Mutating a minibinder against an aminoglycoside phosphotransferase domain

The target is the aminoglycoside phosphotransferase domain-containing protein from Candidatus Cloacimonas acidaminovorans.

Target sequence: MSLFSAIIRLFVSSLNKNKFSSVFVLSDCVIKYFSSYKHFQAELFAYQLNLPMLPKLLDYTEPYWIKMEKITGIPYLDELKNFQPALLAETIANFHWATLQNDKCLCHIDNAPKNILFCQGKYYFIDFAESEFAYPEKDITHLLLFWAADFPGEFFRSSVTLFLNIYLSILQLNSERWMTSLQENICLFDNRRKNFGKHSGKQPIAIQSANRKWLAELEELINS

Starting binder: MRDYYYYNNIMDDETEAIAEEVLGILERKIARAERSGDTDSEEARQFRAFRRNVREILDEYRK

Here is the predicted structure of the unmutated complex.
């Protein structure tokens, strides 16, 4: 490890003790420092695609830091009156389509609500440190499981139906991959509940379970 | 409204002191490269880029 790399690693670790990166939001940009080459590579790759739903890449020095456009929006679920499932579906379908290769594409993977911003009528994705090429079903089932935890049943079903109608008009999904991805992501969500507890704003467990069961029953819609 | 980078934006006295120490190291390395005439190496360019970014960060949080 070079002296320069050691200084960067110490700088990141001292500024953000529980993470492999430190993020500084300035007046006109965001600067992110990395101590993990894997996370730097994943995030740089995404921004180098220069896609409209991602922050613009402004500057970087491999493997140490990335400077990017500041997106001045809010997390997309913070104000549900502004929530537009059809627009989000179009946005993420176009993101997946842009890198589609042998049924796989770049997937964000970490689709927590804080990582999707709504700004001036548009959705933006941030924090691609865990992104990877995968089946798009992995991204979509992960995203929708946050809705399954947070939304009452009628709102959940109407939102998912609108989302999938638009998404599937752009990018077809596979029912076997849907079921596999959904089960893998349910396991991921359940493991996180055991390790980190629950937070306010989630629906009762019976509602969450019903929402998850309904997602598993969407095979006919996915094949259409 | 919460800033979506909330956990990464808080600078305290310890964090500021570390950033100043790193800045000092970078300034010494850059000065050495300038004295030796080695200002165009990839390492010298990396030190200058890092110094610029740390200065921007410190300037922002000191206001």
């Amino acid at each position: 490890m070079s002296l320069f790399s050691a200084i960067i690693r110490l700088f990141v670790s001292s500024l953000n003790k529980n993470k492999f990166s430190s993020v500084f939001v300035l007046s006109d940009c965001v600067i992110k420092y990395f101590s993990s080459y894997k996370h730097f590579q994943a995030e740089l790759f995404a921004y180098q695609l220069n896609l409209p739903m991602l922050p613009k890449l402004l500057d970087y020095t491999e493997p140490y830091w990335i400077k990017m456009e500041k997106i001045t929006g809010i997390p997309y679920l913070d104000e549900l009156k502004n929530f537009q499932p059809a627009l989000l579906a179009e946005t993420i379908a176009n993101f997946h389509w842009a890198t589609l290769q042998n049924d796989k594409c770049l997937c964000h993977i970490d689709n927590a609500p804080k990582n999707i911003l709504f700004c001036q009528g548009k959705y933006y994705f941030i924090d691609f440190a865990e992104s990877e090429f995968a089946y798009p079903e992995k991204d979509i089932t992960h995203l929708l499981l946050f809705w399954a935890a947070d939304f009452p049943g009628e709102f959940f079903r109407s939102s998912v139906t609108l989302f999938l109608n638009i998404y599937l008009s752009i990018l077809q999904l596979n029912s076997e991959r849907w079921m596999t991805s959904l089960q893998e992501n349910i396991c991921l969500f359940d493991n996180r509940r055991k390790n980190f507890g629950k937070h306010s704003g989630k629906q009762p467990i019976a509602i969450q379970s019903a929402n998850r069961k309904w997602l598993a029953e969407l095979e006919e819609l996915i094949n259409s | 409204m919460r800033d979506y980078y909330y956990y990464n934006n808080i600078m305290d006295d310890e964090t500021e002191a570390i950033a100043e120490e790193v800045l000092g190291i970078l300034e010494r390395k850059i000065a050495r490269a300038e004295r030796s005439g080695d200002t165009d190496s990839e390492e010298a360019r990396q030190f200058r880029a890092f110094r610029r970014n740390v200065r921007e960060i410190l300037d922002e949080y000191r206001k």

Every structure and outcome here is a computed prediction, and none rests on a binding measurement.

How does the starting binder respond to Y5→H, Q46→E and E60→Y? Prediction: The candidate ranks lower and has no reliable pose. Originally, binder Y5 packs against target V30, binder Q46 against target F4 and T61, and binder E60 against target L26 while hydrogen bonding to target S27. No single mutation can be blamed, and none is kept.

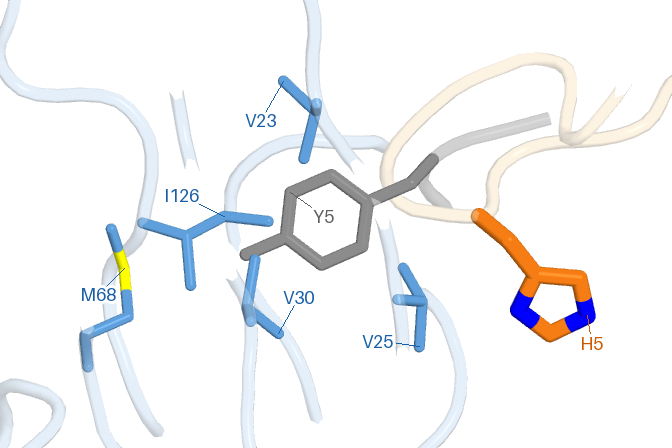
Y5→H near target V23, V25, V30 and I126, with the old side chain gray, the new one orange and target residues blue. Only one of the repeated predictions is pictured each time, with dashes for its possible hydrogen bonds; some don't hold up in repeat predictions, and the text doesn't count them.

What if Y5→H comes with Y7→E and A33→Y instead? Prediction: This candidate ranks higher and becomes the best design so far. Binder loop residue 5 leaves target V30 and grazes target P75, K114, L117 and I126. Binder residue 7 trades a faint contact with target K19 for one with target K114, whose positive charge may suit glutamate. Binder residue 33 has no lasting contact either way.

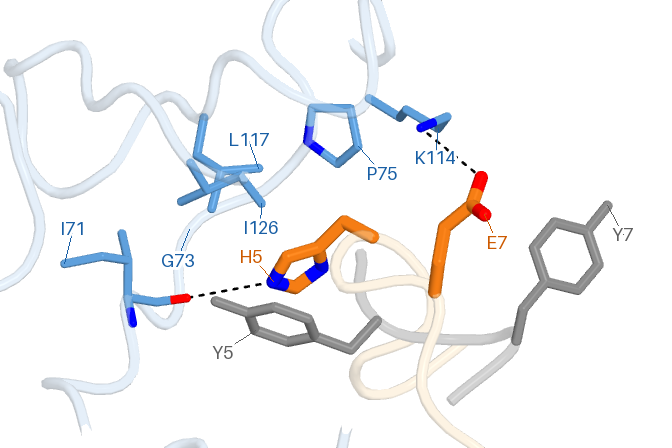
Y5→H and Y7→E near target P75, K114, L117 and I126, with the old binder laid onto the new pose.

What does N9→T do alone in the binder's loop? Prediction: It is tolerated, leaving the rank about level, and is not kept. Like asparagine, threonine hydrogen bonds to the backbone of target V23 and packs on target F24. It adds a backbone-to-backbone bond with that valine and contact with target L15, but losses elsewhere, including binder D3's salt bridge to target K70, may offset this.

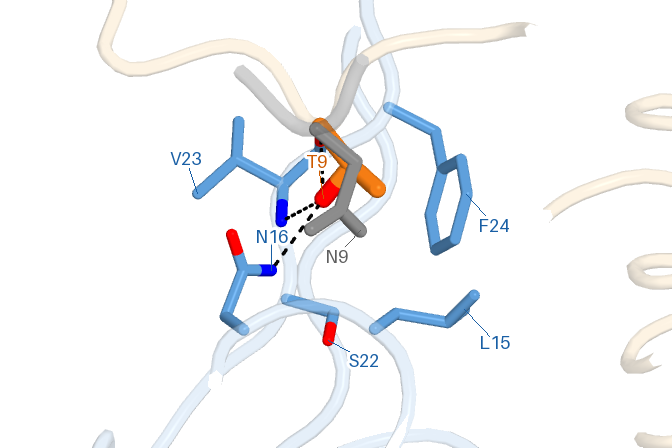
N9→T near target L15, V23 and F24.

How do H5→Y, V22→A and Q46→E fare together? Prediction: They are severely damaging, and the pose becomes uncertain. In the best design so far, binder V22 in the first helix packs on target I7 and F11. Alanine would cover less of this greasy surface, though the mutations at binder positions 5 and 46 could also contribute.

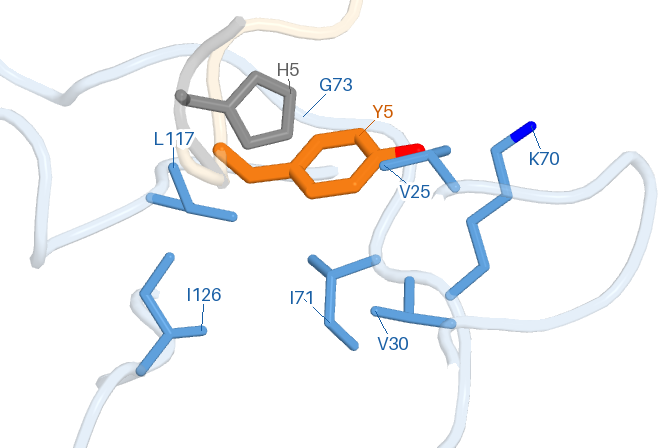
H5→Y near target V25, V30, I71 and L117.

What about N9→T, A19→F and Q46→E? Prediction: The candidate ranks far higher, and all three carry forward. Binder A19 in the first helix hardly reaches target F11, whereas phenylalanine packs against both target F11 and F24. Binder T9 again pairs with the backbone of target V23, and binder E46 keeps target F4 but loses T61. Filling space between aromatic rings is a plausible source of the gain, although A19→F is never tested alone.

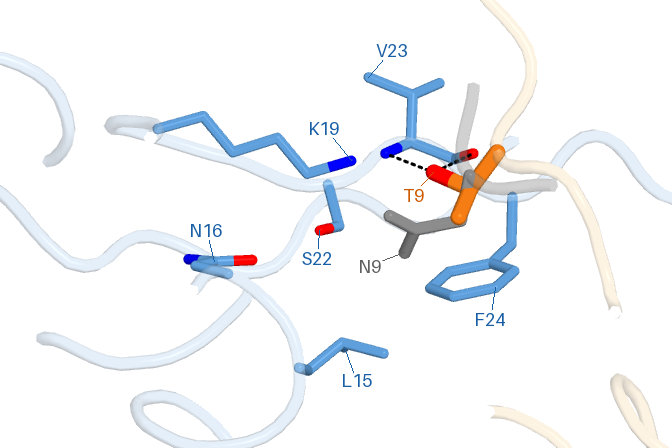
N9→T near target S22, V23 and F24.

What follows from E46→D, F47→W and R52→E in the binder's second helix? Prediction: The set is tolerated, with little change in rank, and is not adopted. Binder D46 still touches target F4, and binder W47 covers target L3, F4 and I7 as phenylalanine does. Binder residue 52 loses a salt bridge to target D59 but also an unfavorable approach to target K67, effects that may cancel.

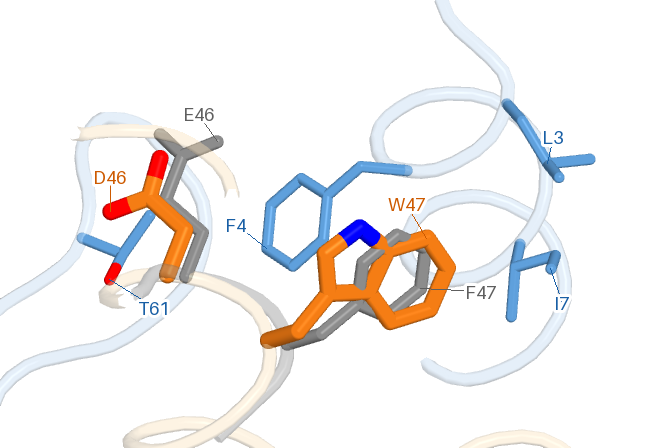
F47→W and E46→D near target L3, F4, I7 and T61.

What is the effect of Y61→W near the end of that helix? Prediction: It ranks lower. Binder Y61 packs against target F24, but tryptophan finds no stable contact. The binder shifts, losing contacts that include its E14 salt bridge to target K17. The larger ring seems a poor fit here.

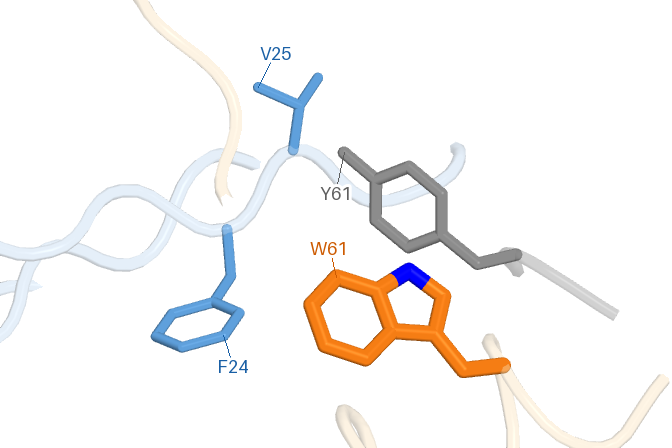
Y61→W near target F24 and V25.

Where do H5→M, T9→L and K29→L leave the binder? Prediction: It ranks far lower, without a trustworthy pose. Beforehand, binder H5 rests on target P75, and binder K29 on target L3 and I7. Leucine lacks a polar group to bond with the backbone of target V23, as both asparagine and threonine do at binder position 9. That is one possible cause.

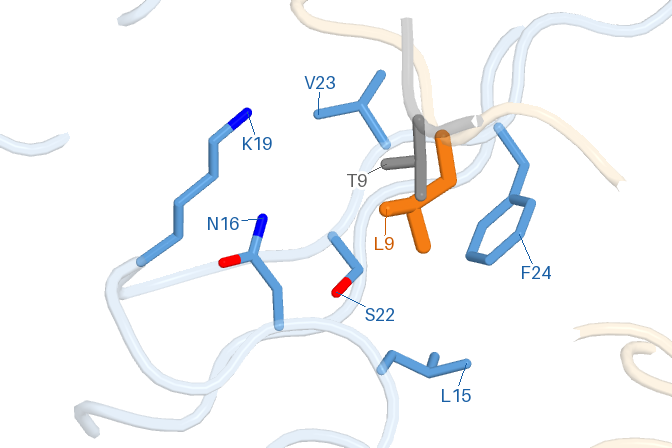
T9→L near target S22, V23 and F24.

How does the combination of Y6→H, E60→K and Y61→Q perform? Prediction: It is strongly damaging, and no dependable pose emerges. Binder Y6 normally packs on target V25, V30, L117 and I126 and hydrogen bonds to the backbone of target I71. Histidine may be too short for both jobs. The other mutations also disturb the binder's contacts with target L26 and F24.

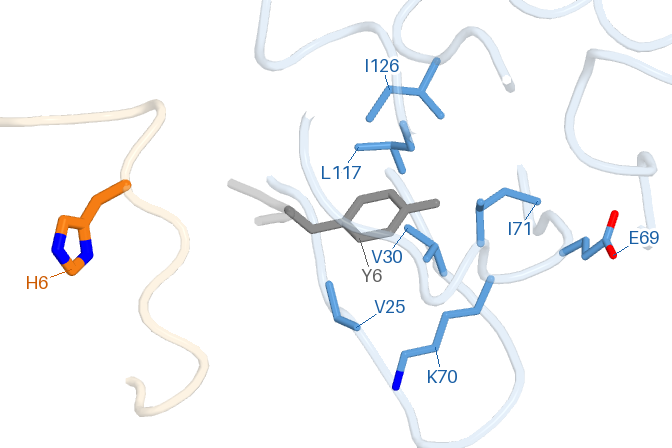
Y6→H near target V25, V30, I71 and I126, with the variant laid onto the earlier pose.

What happens when H5→Y and V22→A are joined by F47→M? Prediction: The candidate ranks lower. In a shifted pose, binder Y5 reaches target V30 and bonds to the backbone of target I71, while binder Y6 loses both, suggesting that the tyrosines compete for one site. Binder A22 still touches target F11, but binder M47 keeps only target F4, giving up L3 and I7.

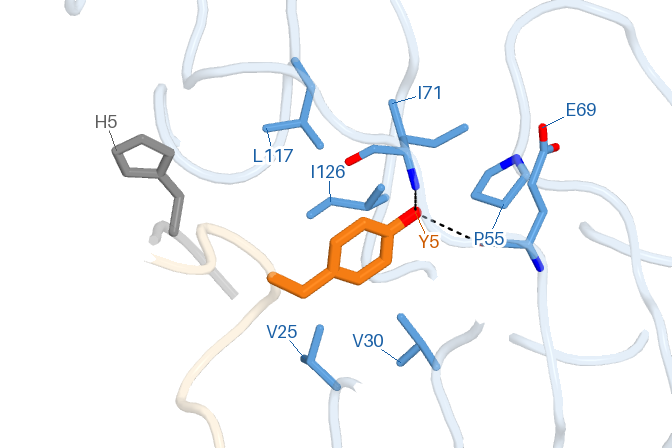
H5→Y near target V25, V30, E69 and I71, with the old binder laid onto the new pose.

And R2→N with F19→W and F50→M? Prediction: The rank falls far lower, and the binder moves. Binder residue 19 swaps target F11 for target Y33 while keeping F24. Binder residue 50, in the second helix, trades target I8 and F11 for Y64 and W65 while keeping F4. Binder residue 2 has no steady contact in either form. Losing both rings' hold on target F11 is a likely explanation.

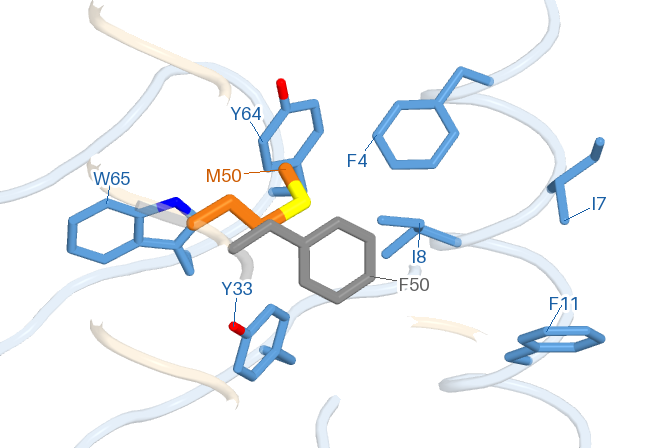
F50→M near target F4, I8, F11, Y64 and W65.

What comes of E43→Q in the binder's second helix? Prediction: This mutation is damaging. Glutamate packs on target F4 and hydrogen bonds to its backbone, whereas glutamine only brushes target S2, L3 and F4. A negative charge probably suits the exposed backbone NH groups at the start of this target helix better than a neutral amide does.

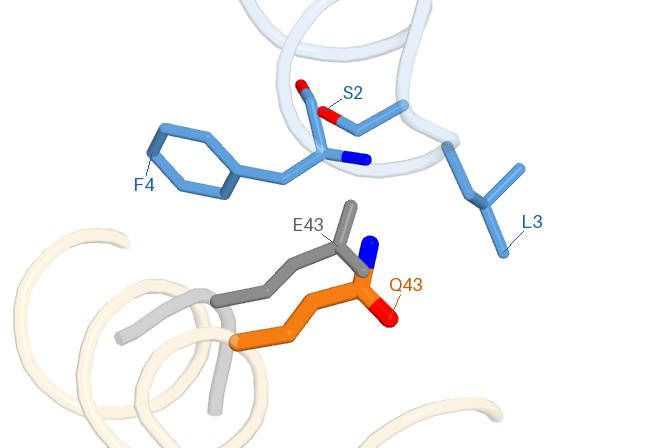
E43→Q near target S2, L3 and F4.

How do R2→A, I18→M and F50→L compare with the best design so far? Prediction: They rank far lower and yield no convincing pose. Binder R2 has no steady contact to lose, but binder I18 packs on target F11 and S14, and binder F50 on target F4, I8 and F11. The replacements remain hydrophobic, so shape may matter, though their effects cannot be separated.

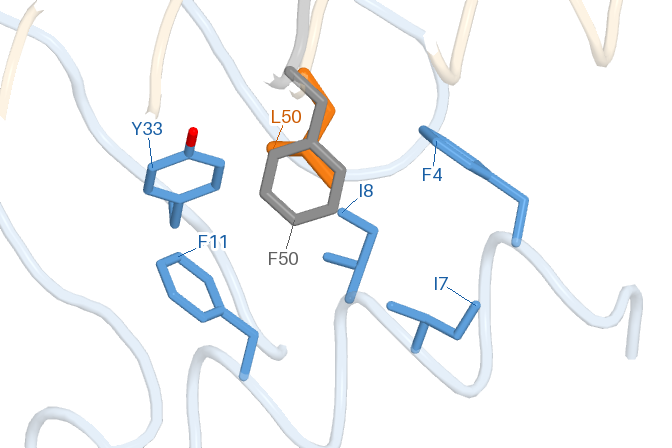
F50→L near target F4, I7, I8 and F11.

What do H5→S, N53→Y and E60→K bring? Prediction: Together they are very damaging, leaving the pose unresolved. Binder N53 sits against target I31 and W65 and hydrogen bonds to target K67, where tyrosine may be too bulky. The binder's contacts from H5 to target P75 and from E60 to target L26 are also at stake.

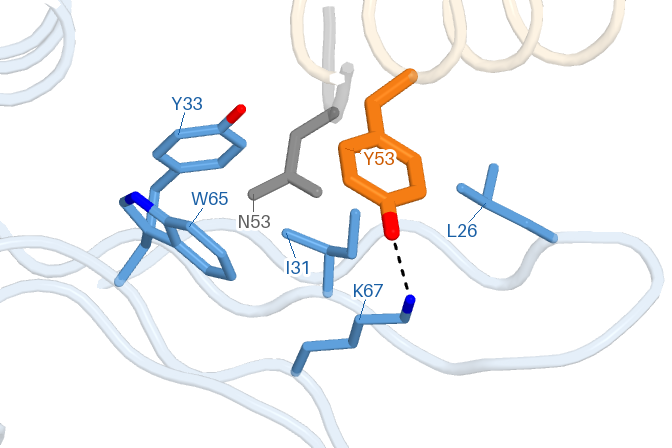
N53→Y near target I31, W65 and K67.

What does E60→M do in the second helix? Prediction: It is advantageous, giving a new best design so far. Both side chains pack on target L26, but uncharged, flexible methionine is plausibly the better partner for leucine. Elsewhere, binder T9 gains contact with target S22, and binder F19 with target L15.

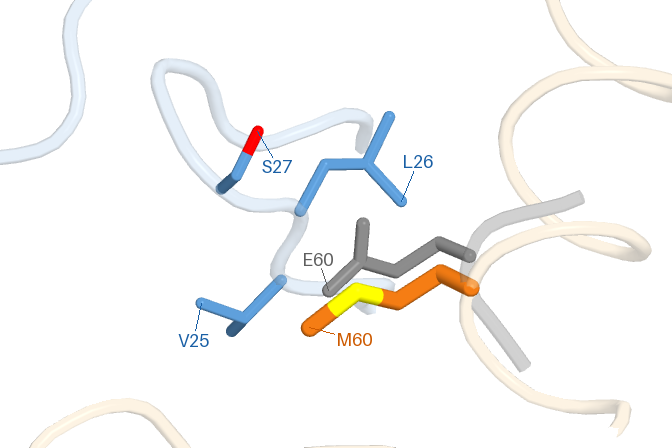
E60→M near target V25, L26 and S27.

How do T15→V, K29→V and K63→Q affect the design? Prediction: The candidate ranks higher, and all three are kept. In the first helix, binder T15 only skims target L15, while valine packs on target F24. Binder V29 retains target L3 but loses I7, and binder residue 63 has no stable contact either way. Removing polar groups beside hydrophobic target residues may help, but no mutation is isolated.

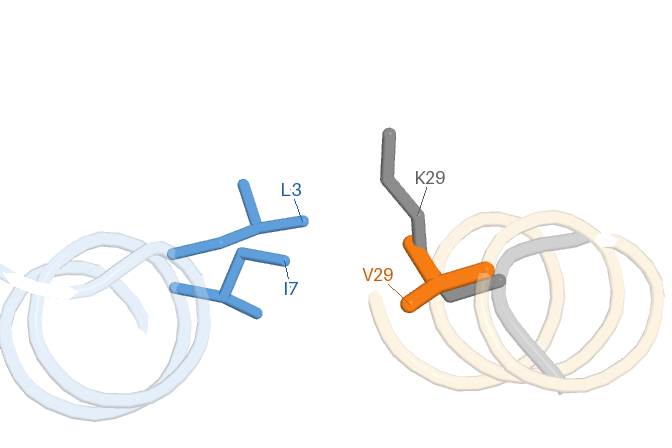
K29→V near target L3 and I7.

This candidate is the best overall, ranking far higher than the start with a confidently predicted interface. It carries Y5→H, Y7→E, N9→T, T15→V, A19→F, K29→V, A33→Y, Q46→E, E60→M and K63→Q.

Final binder: MRDYHYENTIMDDEVEAIFEEVLGILERVIARYERSGDTDSEEAREFRAFRRNVREILDMYRQ

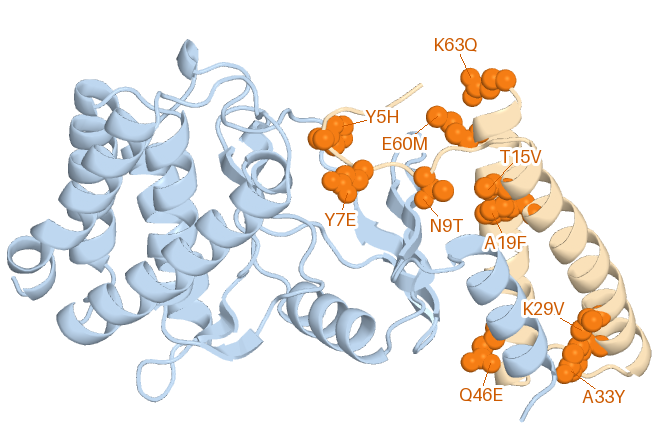
The final complex, with the target pale blue, the binder pale orange and side chains that differ from the start as orange spheres.

The predictions favor close hydrophobic cover of target L3, F4, I7, I8, F11, F24 and L26. On the binder, that means phenylalanine at 19 and 50, a large aromatic at 47, tyrosine at 61 and methionine at 60, supported by branched side chains at 15, 18, 22, 25, 29 and 57.

In the binder's loop, they favor H5 beside target P75, Y6 against target V25, V30 and I126, and threonine or asparagine at 9 bonding to the backbone of target V23. Among polar contacts, binder E43 at the backbone of target F4 has the clearest support. Binder N53 bonds to target K67, and binder D3, E7, E14 and E56 pair with target K70, K114, K17 and K67, respectively.

The predictions argue most directly against glutamine at binder position 43 and tryptophan at 61. Replacing binder Y6 or F50, shrinking V22, restoring tyrosine at 5, or placing leucine at 9, tryptophan at 19, tyrosine at 53 or lysine at 60 also looks risky, though that evidence comes only from combined mutations.